The target was the XRE family plasmid maintenance system antidote protein from Paludibacter propionicigenes.

Target sequence: METFANNIIPFSPTHSGEILRDEIEFINISQRKLATQMGVSYTALNEILNLKRSVSVEFALRVEAVLGLEAEMLMNMQSRYNIQIARTDKTSMQQINRIDSVI

Starting binder sequence: SALLRMRNRNAPYLKQLVEEYEKTNPEIAERAKRILEIFEKLVEKGKVSQEERRQAISDLSKLQELTQ

The predicted pose of the binder on its target:
């Protein structure tokens, strides 16, 4: 059974594209129509929905304007996901782990 | 769905948040309880409303801030 020990991560973060994919399915809008209404390229939307591209601040604000999902919520979830993925990348973490703390 | 995957990944931790914070930080415990109730409805009924889905996601995002 898992506990709240100091080294336990309490949540497994979700890429914000998964949230957007569920919303698109609910309202039954095509990716091309949504991209047009958001004023973004189809490629940018498709890559985010397939978890290949991070949600940016401008993209999140456009989602908020069109769908009412709060941009701050989307960015918070995306940032947590991005950090988790980076921490599991062995090559990146090897270089980072060599850095000495100044505190 | 994203909500079902969130349930599968996070339900045990949410239960621990309720137990750990119920007396010391009621906001954390109440948000965790609310998410778990929505997860139970999802499993029992197979679906939840758009409002319930958005509430659970918002609560999860806020819990990540409160427990960082």
């Amino acid at each position: 059974m898992e506990t709240f020990a100091n080294n336990i991560i309490p949540f497994s973060p979700t890429h914000s594209g998964e949230i957007l994919r569920d919303e698109i399915e609910f309202i039954n809008i095509s990716q091309r129509k949504l991209a047009t209404q958001m004023g973004v390229s189809y490629t940018a939307l498709n890559e985010i929905l397939n978890l290949k591209r991070s949600v940016s601040v401008e993209f999140a604000l456009r989602v908020e304007a069109v769908l009412g999902l709060e941009a701050e919520m989307l960015m918070n979830m995306q940032s947590r996901y991005n950090i988790q993925i980076a921490r599991t990348d062995k090559t990146s973490m090897q270089q980072i782990n060599r850095i000495d703390s100044v505190i | 769905s994203a909500l079902l995957r969130m349930r599968n990944r996070n339900a045990p931790y949410l239960k621990q948040l309720v137990e750990e914070y119920e007396k010391t930080n009621p906001e954390i415990a109440e948000r965790a309880k609310r998410i778990l109730e929505i997860f139970e409805k999802l499993v029992e009924k197979g679906k939840v409303s758009q409002e319930e889905r958005r509430q659970a996601i918002s609560d999860l995002s806020k819990l990540q801030e409160l427990t960082q």

Every structure and every change in binding described here came from prediction, and none was measured.

## Step 1: R54V

Given R54V, the variant was expected to fall far short of the starting design in binding the target. Arg54, in the binder's third helix, had formed a salt bridge with the target's Glu23, hydrogen-bonded to the backbone of Leu67 and rested against Leu69. With valine there, the binder could not be placed reliably on the target, so no new contacts could be described.

Arginine carries a positive, hydrogen-bond-donating group at the end of a long arm. Short, nonpolar valine has neither the reach nor the charge, which probably explained the loss. The starting design remained the current lead.

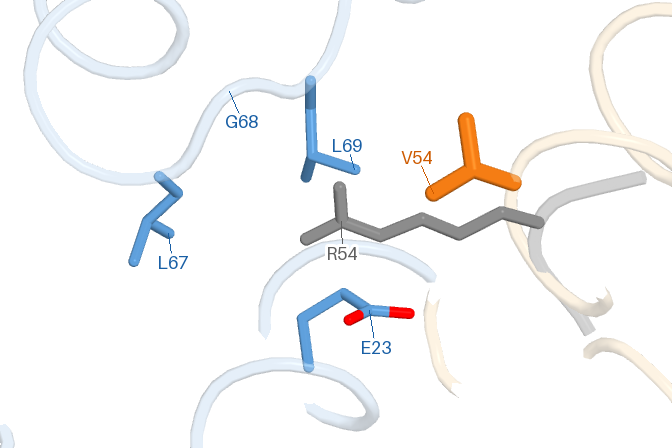
R54V is shown beside the target's Glu23, Leu67 and Leu69, with the old side chain in gray, the new one in orange and target residues in blue. The close-ups each come from a single predicted structure, whose polar contacts are dashed; the text counts only contacts that most of the models share.

## Step 2: S61D

The S61D variant was predicted to be a far better binder than the current lead. Ser61, further along the third helix, had lain against the target's Met77. Asp61 instead packed against Met73 and formed a salt bridge with Arg80 of the target. Elsewhere, the binder's Tyr13 lost contact with the target's Ile8.

The likely source of the gain was the new charge pair, since a carboxylate complements arginine in a way that a small, neutral hydroxyl cannot. S61D was carried forward in the new lead.

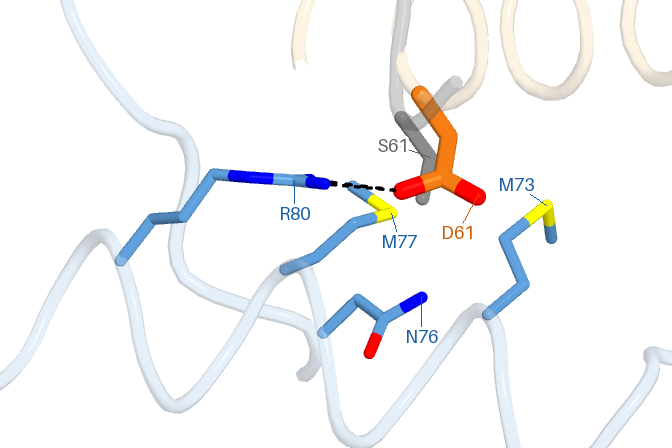
S61D is shown with the target's Met73, Asn76, Met77 and Arg80.

## Step 3: N10S

As a variant of the current lead, N10S was modelled as a weaker binder. Asn10, in the binder's first helix, had packed against the target's loop residues Phe11 and Ser12 and hydrogen-bonded to the Ser12 backbone. Ser10 kept only the Phe11 contact. The binder's Arg9 also lost its salt bridge to the target's Glu18, although binder Tyr13 regained target Ile8.

Loops often leave backbone groups free for hydrogen bonding, but a side chain must be able to reach them. Serine was probably too short, and the substitution was dropped.

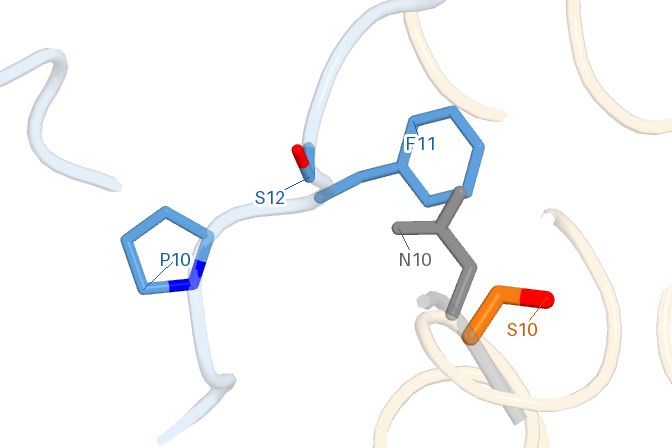
N10S is shown beside the target's Pro10, Phe11 and Ser12.

## Step 4: A2Y

There was reason to expect that A2Y would weaken binding. Ala2, at the start of the binder's first helix, had touched the target's Glu18 and made a backbone hydrogen bond to Asp22. Tyr2 preserved these, added packing against Thr14, Ile19 and Asp22, and hydrogen-bonded to Thr14. The binder's Met6 lost its own contact with Thr14, while new contacts appeared elsewhere, including a hydrogen bond from binder Gln64 to target Arg80.

The large ring may have crowded Met6 aside, but the contacts did not clearly explain the result. A busier interface need not be a better one, and the lead kept Ala2.

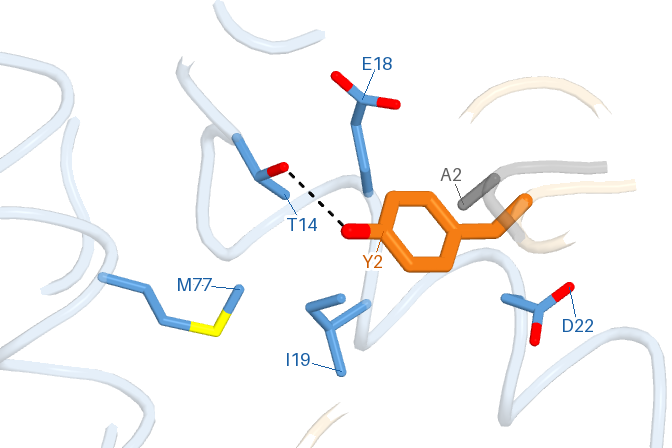
A2Y is shown among the target's Thr14, Glu18, Ile19 and Asp22.

## Step 5: N10Y

Following N10Y, the complex was predicted to be much less stable. Like the asparagine it replaced, Tyr10 hydrogen-bonded to the backbone of the target's Ser12. It also made a further hydrogen bond to that residue and spread across Ile9, Pro10 and Phe11. Around it, the binder's Arg9 shifted onto the target's Ile9, giving up its Ser12 packing and its Glu18 salt bridge, and binder Ile57 left target Met77.

The Ser12 backbone bond was therefore not sufficient on its own. Accommodating an aromatic ring against this loop plausibly cost more in neighboring interactions than it returned. Asn10 stayed.

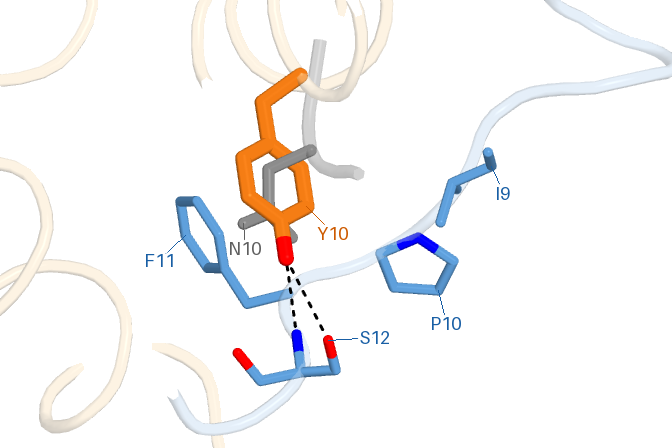
N10Y is shown along the target's Ile9, Pro10, Phe11 and Ser12.

## Step 6: R9T+R54K

For the R9T+R54K variant, the expectation was binding far weaker than the current lead's. In the first helix, Thr9 still touched the target's Ser12 but lacked the salt bridge that Arg9 had made with Glu18. In the third, Lys54 still lay against the target's Leu69 but bonded to neither Glu23 nor the Leu67 backbone.

Lysine preserves arginine's charge, yet its single amino group cannot span separate partners as readily as a broad guanidinium group. Either substitution could have done the damage, and neither was kept.

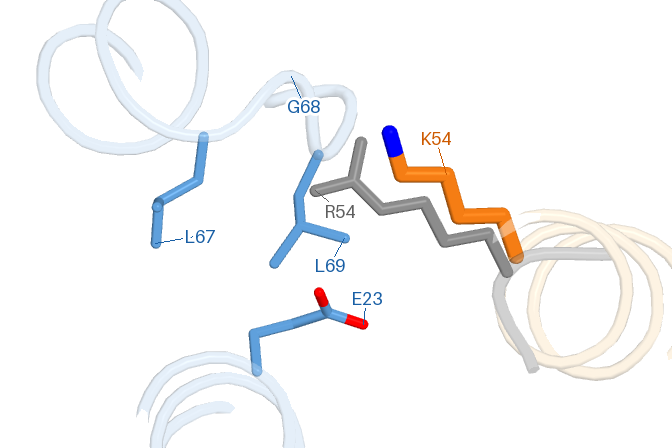
R54K is shown near the target's Glu23, Leu67 and Leu69.

## Step 7: L60G

Given L60G, the variant was expected to bind far less well than the current lead. Leu60, in the third helix, had packed against the target's Phe11, whereas Gly60 hardly reached it. The binder's Met6 moved from the target's Thr14 to Phe11.

Removing the leucine side chain took hydrophobic cover away from an aromatic ring. Glycine also tends to destabilize helices, so lost packing and a looser helix may both have contributed. Leu60 was retained.

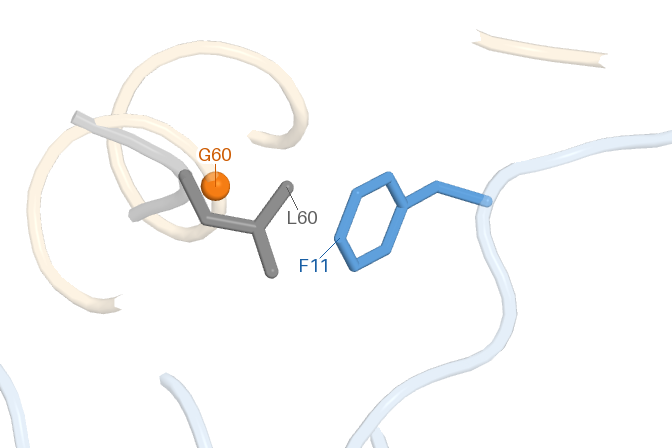
L60G is shown next to the target's Phe11.

## Step 8: R54K+Q64L

The R54K+Q64L variant was computed to be a much worse binder than the current lead. Lys54 again held on to the target's Leu69 while losing arginine's links to Glu23 and the Leu67 backbone. Leu64, late in the third helix, packed against the target's Phe11 and Arg80 just as Gln64 had. Binder Ile57 lost contact with target Met77.

The repeated loss of polar contacts made Lys54 the natural suspect, although leucine beside a charged arginine could not be cleared. The pair was discarded.

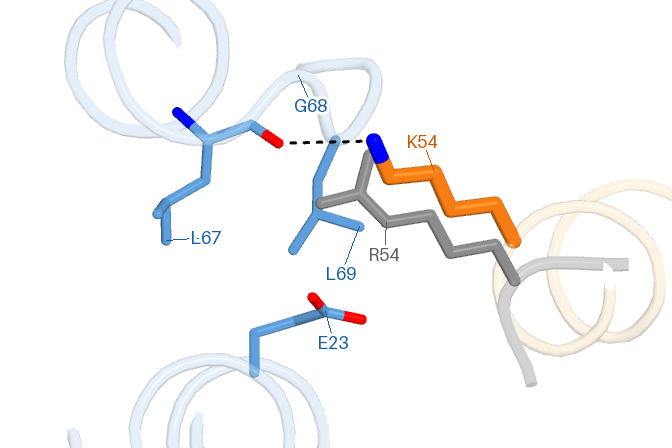
R54K is shown with the target's Glu23, Leu67, Gly68 and Leu69.

## Step 9: S58A

As a variant of the current lead, S58A was predicted to be about equally effective. Ser58, in the third helix, had only grazed the target's Met73, and Ala58 did the same. The hydroxyl apparently contributed little, so exchanging one small side chain for another made no clear difference. The lead kept Ser58.

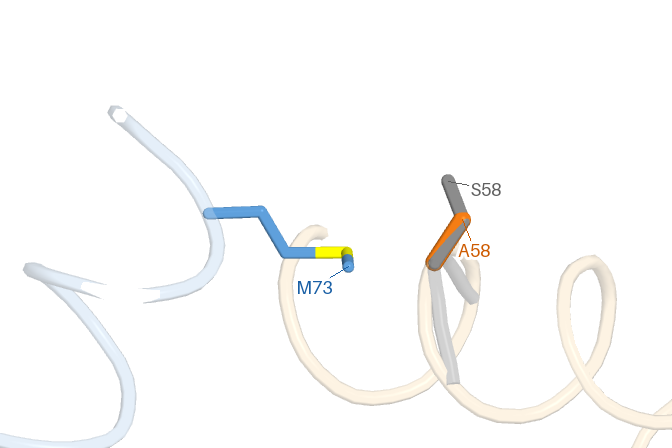
S58A is shown near the target's Met73.

## Step 10: N10I+D61E

There was reason to expect that N10I+D61E would make binding much weaker. Ile10 touched the target's Phe11 but lost the packing and backbone hydrogen bond that Asn10 had made with Ser12. Glu61 preserved aspartate's Met73 contact and Arg80 salt bridge, and reached further to pack against the target's Asn76 and Met77 and hydrogen-bond to Asn76.

Isoleucine's side chain cannot form hydrogen bonds, so position 10 was the likelier cause. Glu61 was never tried alone, however, and its merit remained unknown. Neither substitution was adopted.

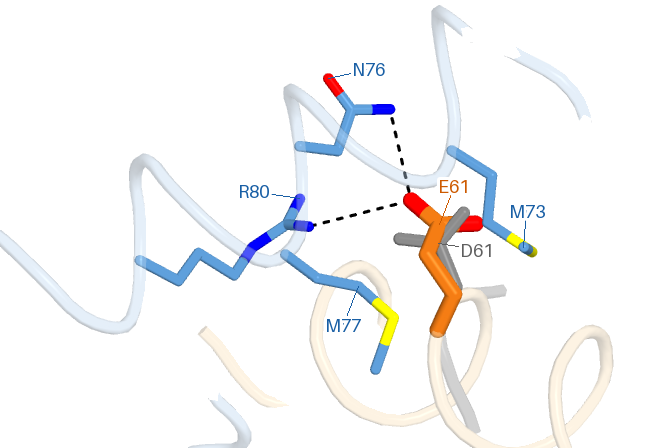
D61E is shown with the target's Met73, Asn76, Met77 and Arg80.

## Step 11: N10D+R54Q

Following N10D+R54Q, the modelled complex was far less stable. Asp10 kept only the contact with the target's Phe11, and Gln54 only the one with Leu69. The bonds to the target's Ser12, Glu23 and Leu67 disappeared, as did the salt bridge between binder Arg9 and target Glu18.

Aspartate matches asparagine in size but lacks its amide hydrogen-bond donor, and neutral glutamine cannot form a salt bridge. Both differences could have mattered, and the lead was unchanged.

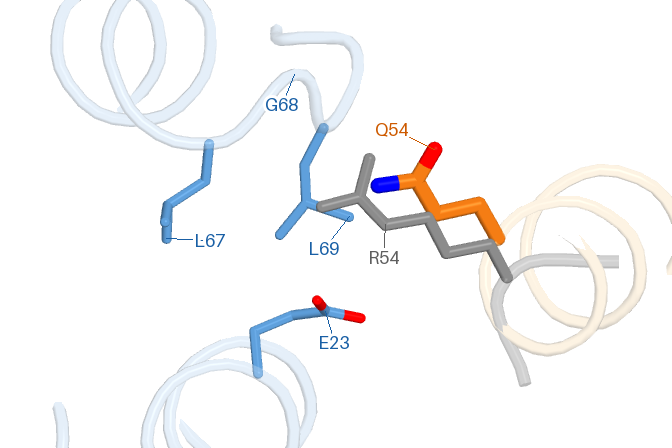
R54Q is shown beside the target's Glu23, Leu67 and Leu69.

## Step 12: S1A+N10G

For the S1A+N10G variant, binding was expected to be far weaker than the current lead's. The binder's terminal Ser1 had merely brushed the target's Asp22, while Asn10 had engaged Phe11 and Ser12. No dependable binding arrangement emerged for the variant.

Glycine at position 10 would remove the amide and could loosen the first helix, making it the more plausible cause, though the two effects were not separated. Both substitutions were dropped.

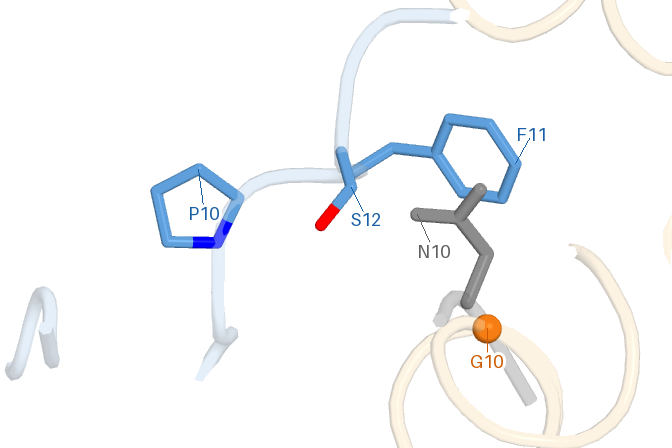
N10G is shown beside the target's Pro10, Phe11 and Ser12.

## Step 13: N10Q+Q64E

Given N10Q+Q64E, the variant was expected to surpass the current lead in binding the target. Gln10 kept the hydrogen bond to the target's Ser12 backbone but gave up asparagine's packing on Phe11 and Ser12. Glu64 retained glutamine's packing against the target's Phe11 and Arg80, and added a salt bridge to Arg80 and hydrogen bonds to Thr14, including its backbone.

The binder also shifted on the target. Its Ala2 left the target's Glu18 for Arg21 and moved its backbone hydrogen bond from Asp22 to Glu25. Binder Leu3 met target Asp22, and binder Arg5 lost its salt bridge to Glu18.

A second carboxylate at Arg80 was an appealing explanation, with Gln10 preserving an amide at the loop, but neither substitution could be credited alone. Both were carried forward in the new lead.

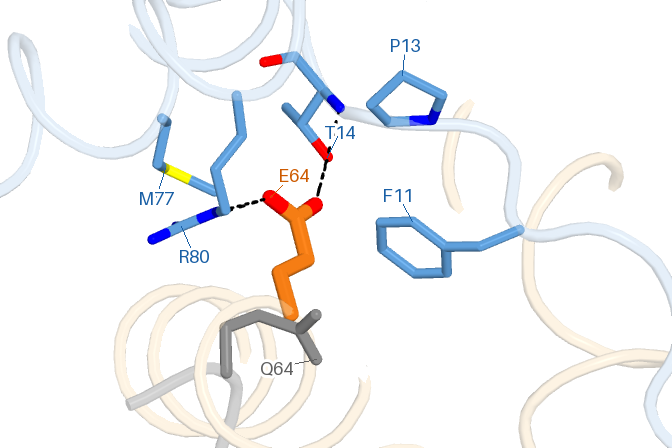
Q64E is shown with the target's Phe11, Thr14 and Arg80.

## Step 14: A2L+Y13F

The A2L+Y13F variant was predicted to be a far worse binder than the current lead. Leu2 packed against the target's Ile19 and Asp22, where Ala2 had touched Arg21 and Asp22, and its backbone hydrogen bond returned from Glu25 to Asp22. Phe13, in the first helix, lay against the target's Phe11 as Tyr13 had. The binder's Leu3, Arg5 and Met6 lost their respective contacts with the target's Asp22, Glu25 and Glu18.

As with tyrosine earlier, a larger residue at position 2 may have unsettled the start of the helix. A cost from removing the Tyr13 hydroxyl could not be excluded. The pair was not kept.

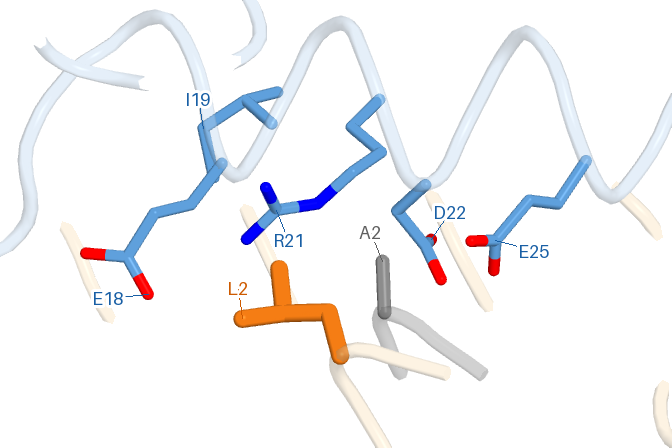
A2L is shown among the target's Ile19, Arg21, Asp22 and Glu25.

## Step 15: S58R

As a variant of the current lead, S58R was computed to be a weaker binder. Ser58 had scarcely touched the target's Met73, and Arg58 only skimmed Glu70 and Met73, forming no salt bridge. In the other binding helix, the binder's Ala2 lost its packing against the target's Arg21 and Asp22, while binder Tyr13 gained target Ile9 and Pro10.

A nearby acid thus did not guarantee a charge pair. The local contacts left the decline unexplained, and Ser58 stayed.

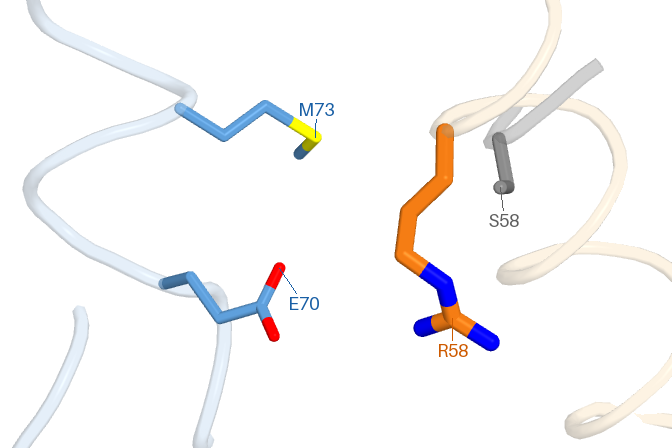
S58R is shown near the target's Glu70 and Met73.

## Step 16: I57V+E65D

There was reason to expect that I57V+E65D would weaken binding. Val57, in the third helix, packed against the target's Ile19 and Met73 as Ile57 had. Asp65, like Glu65, made only glancing contact with the target's Arg80. Binder Met6 lost contact with target Glu18.

Each substitution removed one carbon. Valine may have filled the hydrophobic patch less snugly, and aspartate favors helices less than glutamate, but the contacts did not settle the cause. Neither was adopted.

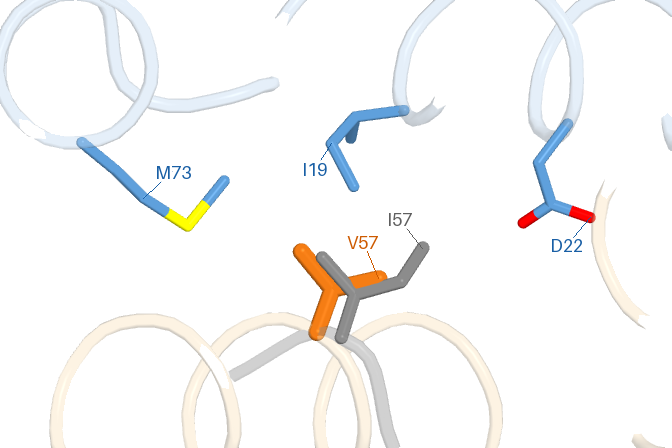
I57V is shown with the target's Ile19, Asp22 and Met73.

## The final design

The best design overall was the lead from step 13, carrying N10Q+S61D+Q64E. It was predicted to bind far better than the starting design, with a confidently modelled interface.

Final binder sequence: SALLRMRNRQAPYLKQLVEEYEKTNPEIAERAKRILEIFEKLVEKGKVSQEERRQAISDLDKLEELTQ

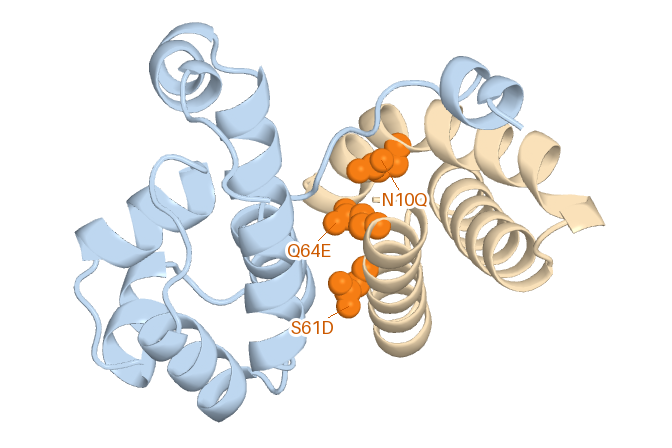
The whole final complex is shown with the target in pale blue, the binder in pale orange and the side chains that differ from the start as orange spheres.

## What the target wanted from a binder

The predictions favored a third helix that matched the target's charges. Aspartate at binder position 61, facing the target's Arg80, gave the clearest single gain. Glutamate at 64, introduced together with Gln10, engaged both Arg80 and Thr14. Arginine was favored at 54, where it linked the target's Glu23 and Leu67 backbone, with binder Arg53 pairing with Asp22 and Glu23 nearby. Between these charged sites, the predictions favored full-sized hydrophobic side chains: Leu60, finally against the target's Met77, and more tentatively Ile57 against Ile19 and Met73.

On the first helix, they favored an amide at position 10, asparagine or glutamine, that reached the target's Ser12 backbone without aromatic bulk. Arg9, paired with the target's Glu18, appeared worth keeping, as did a small residue at position 2.

The predictions argued against replacing Arg54, even with lysine, against glycine within the binding helices, and against bulky residues at positions 2 and 10, however many contacts they added. At peripheral position 58, they tolerated serine or alanine and disfavored arginine.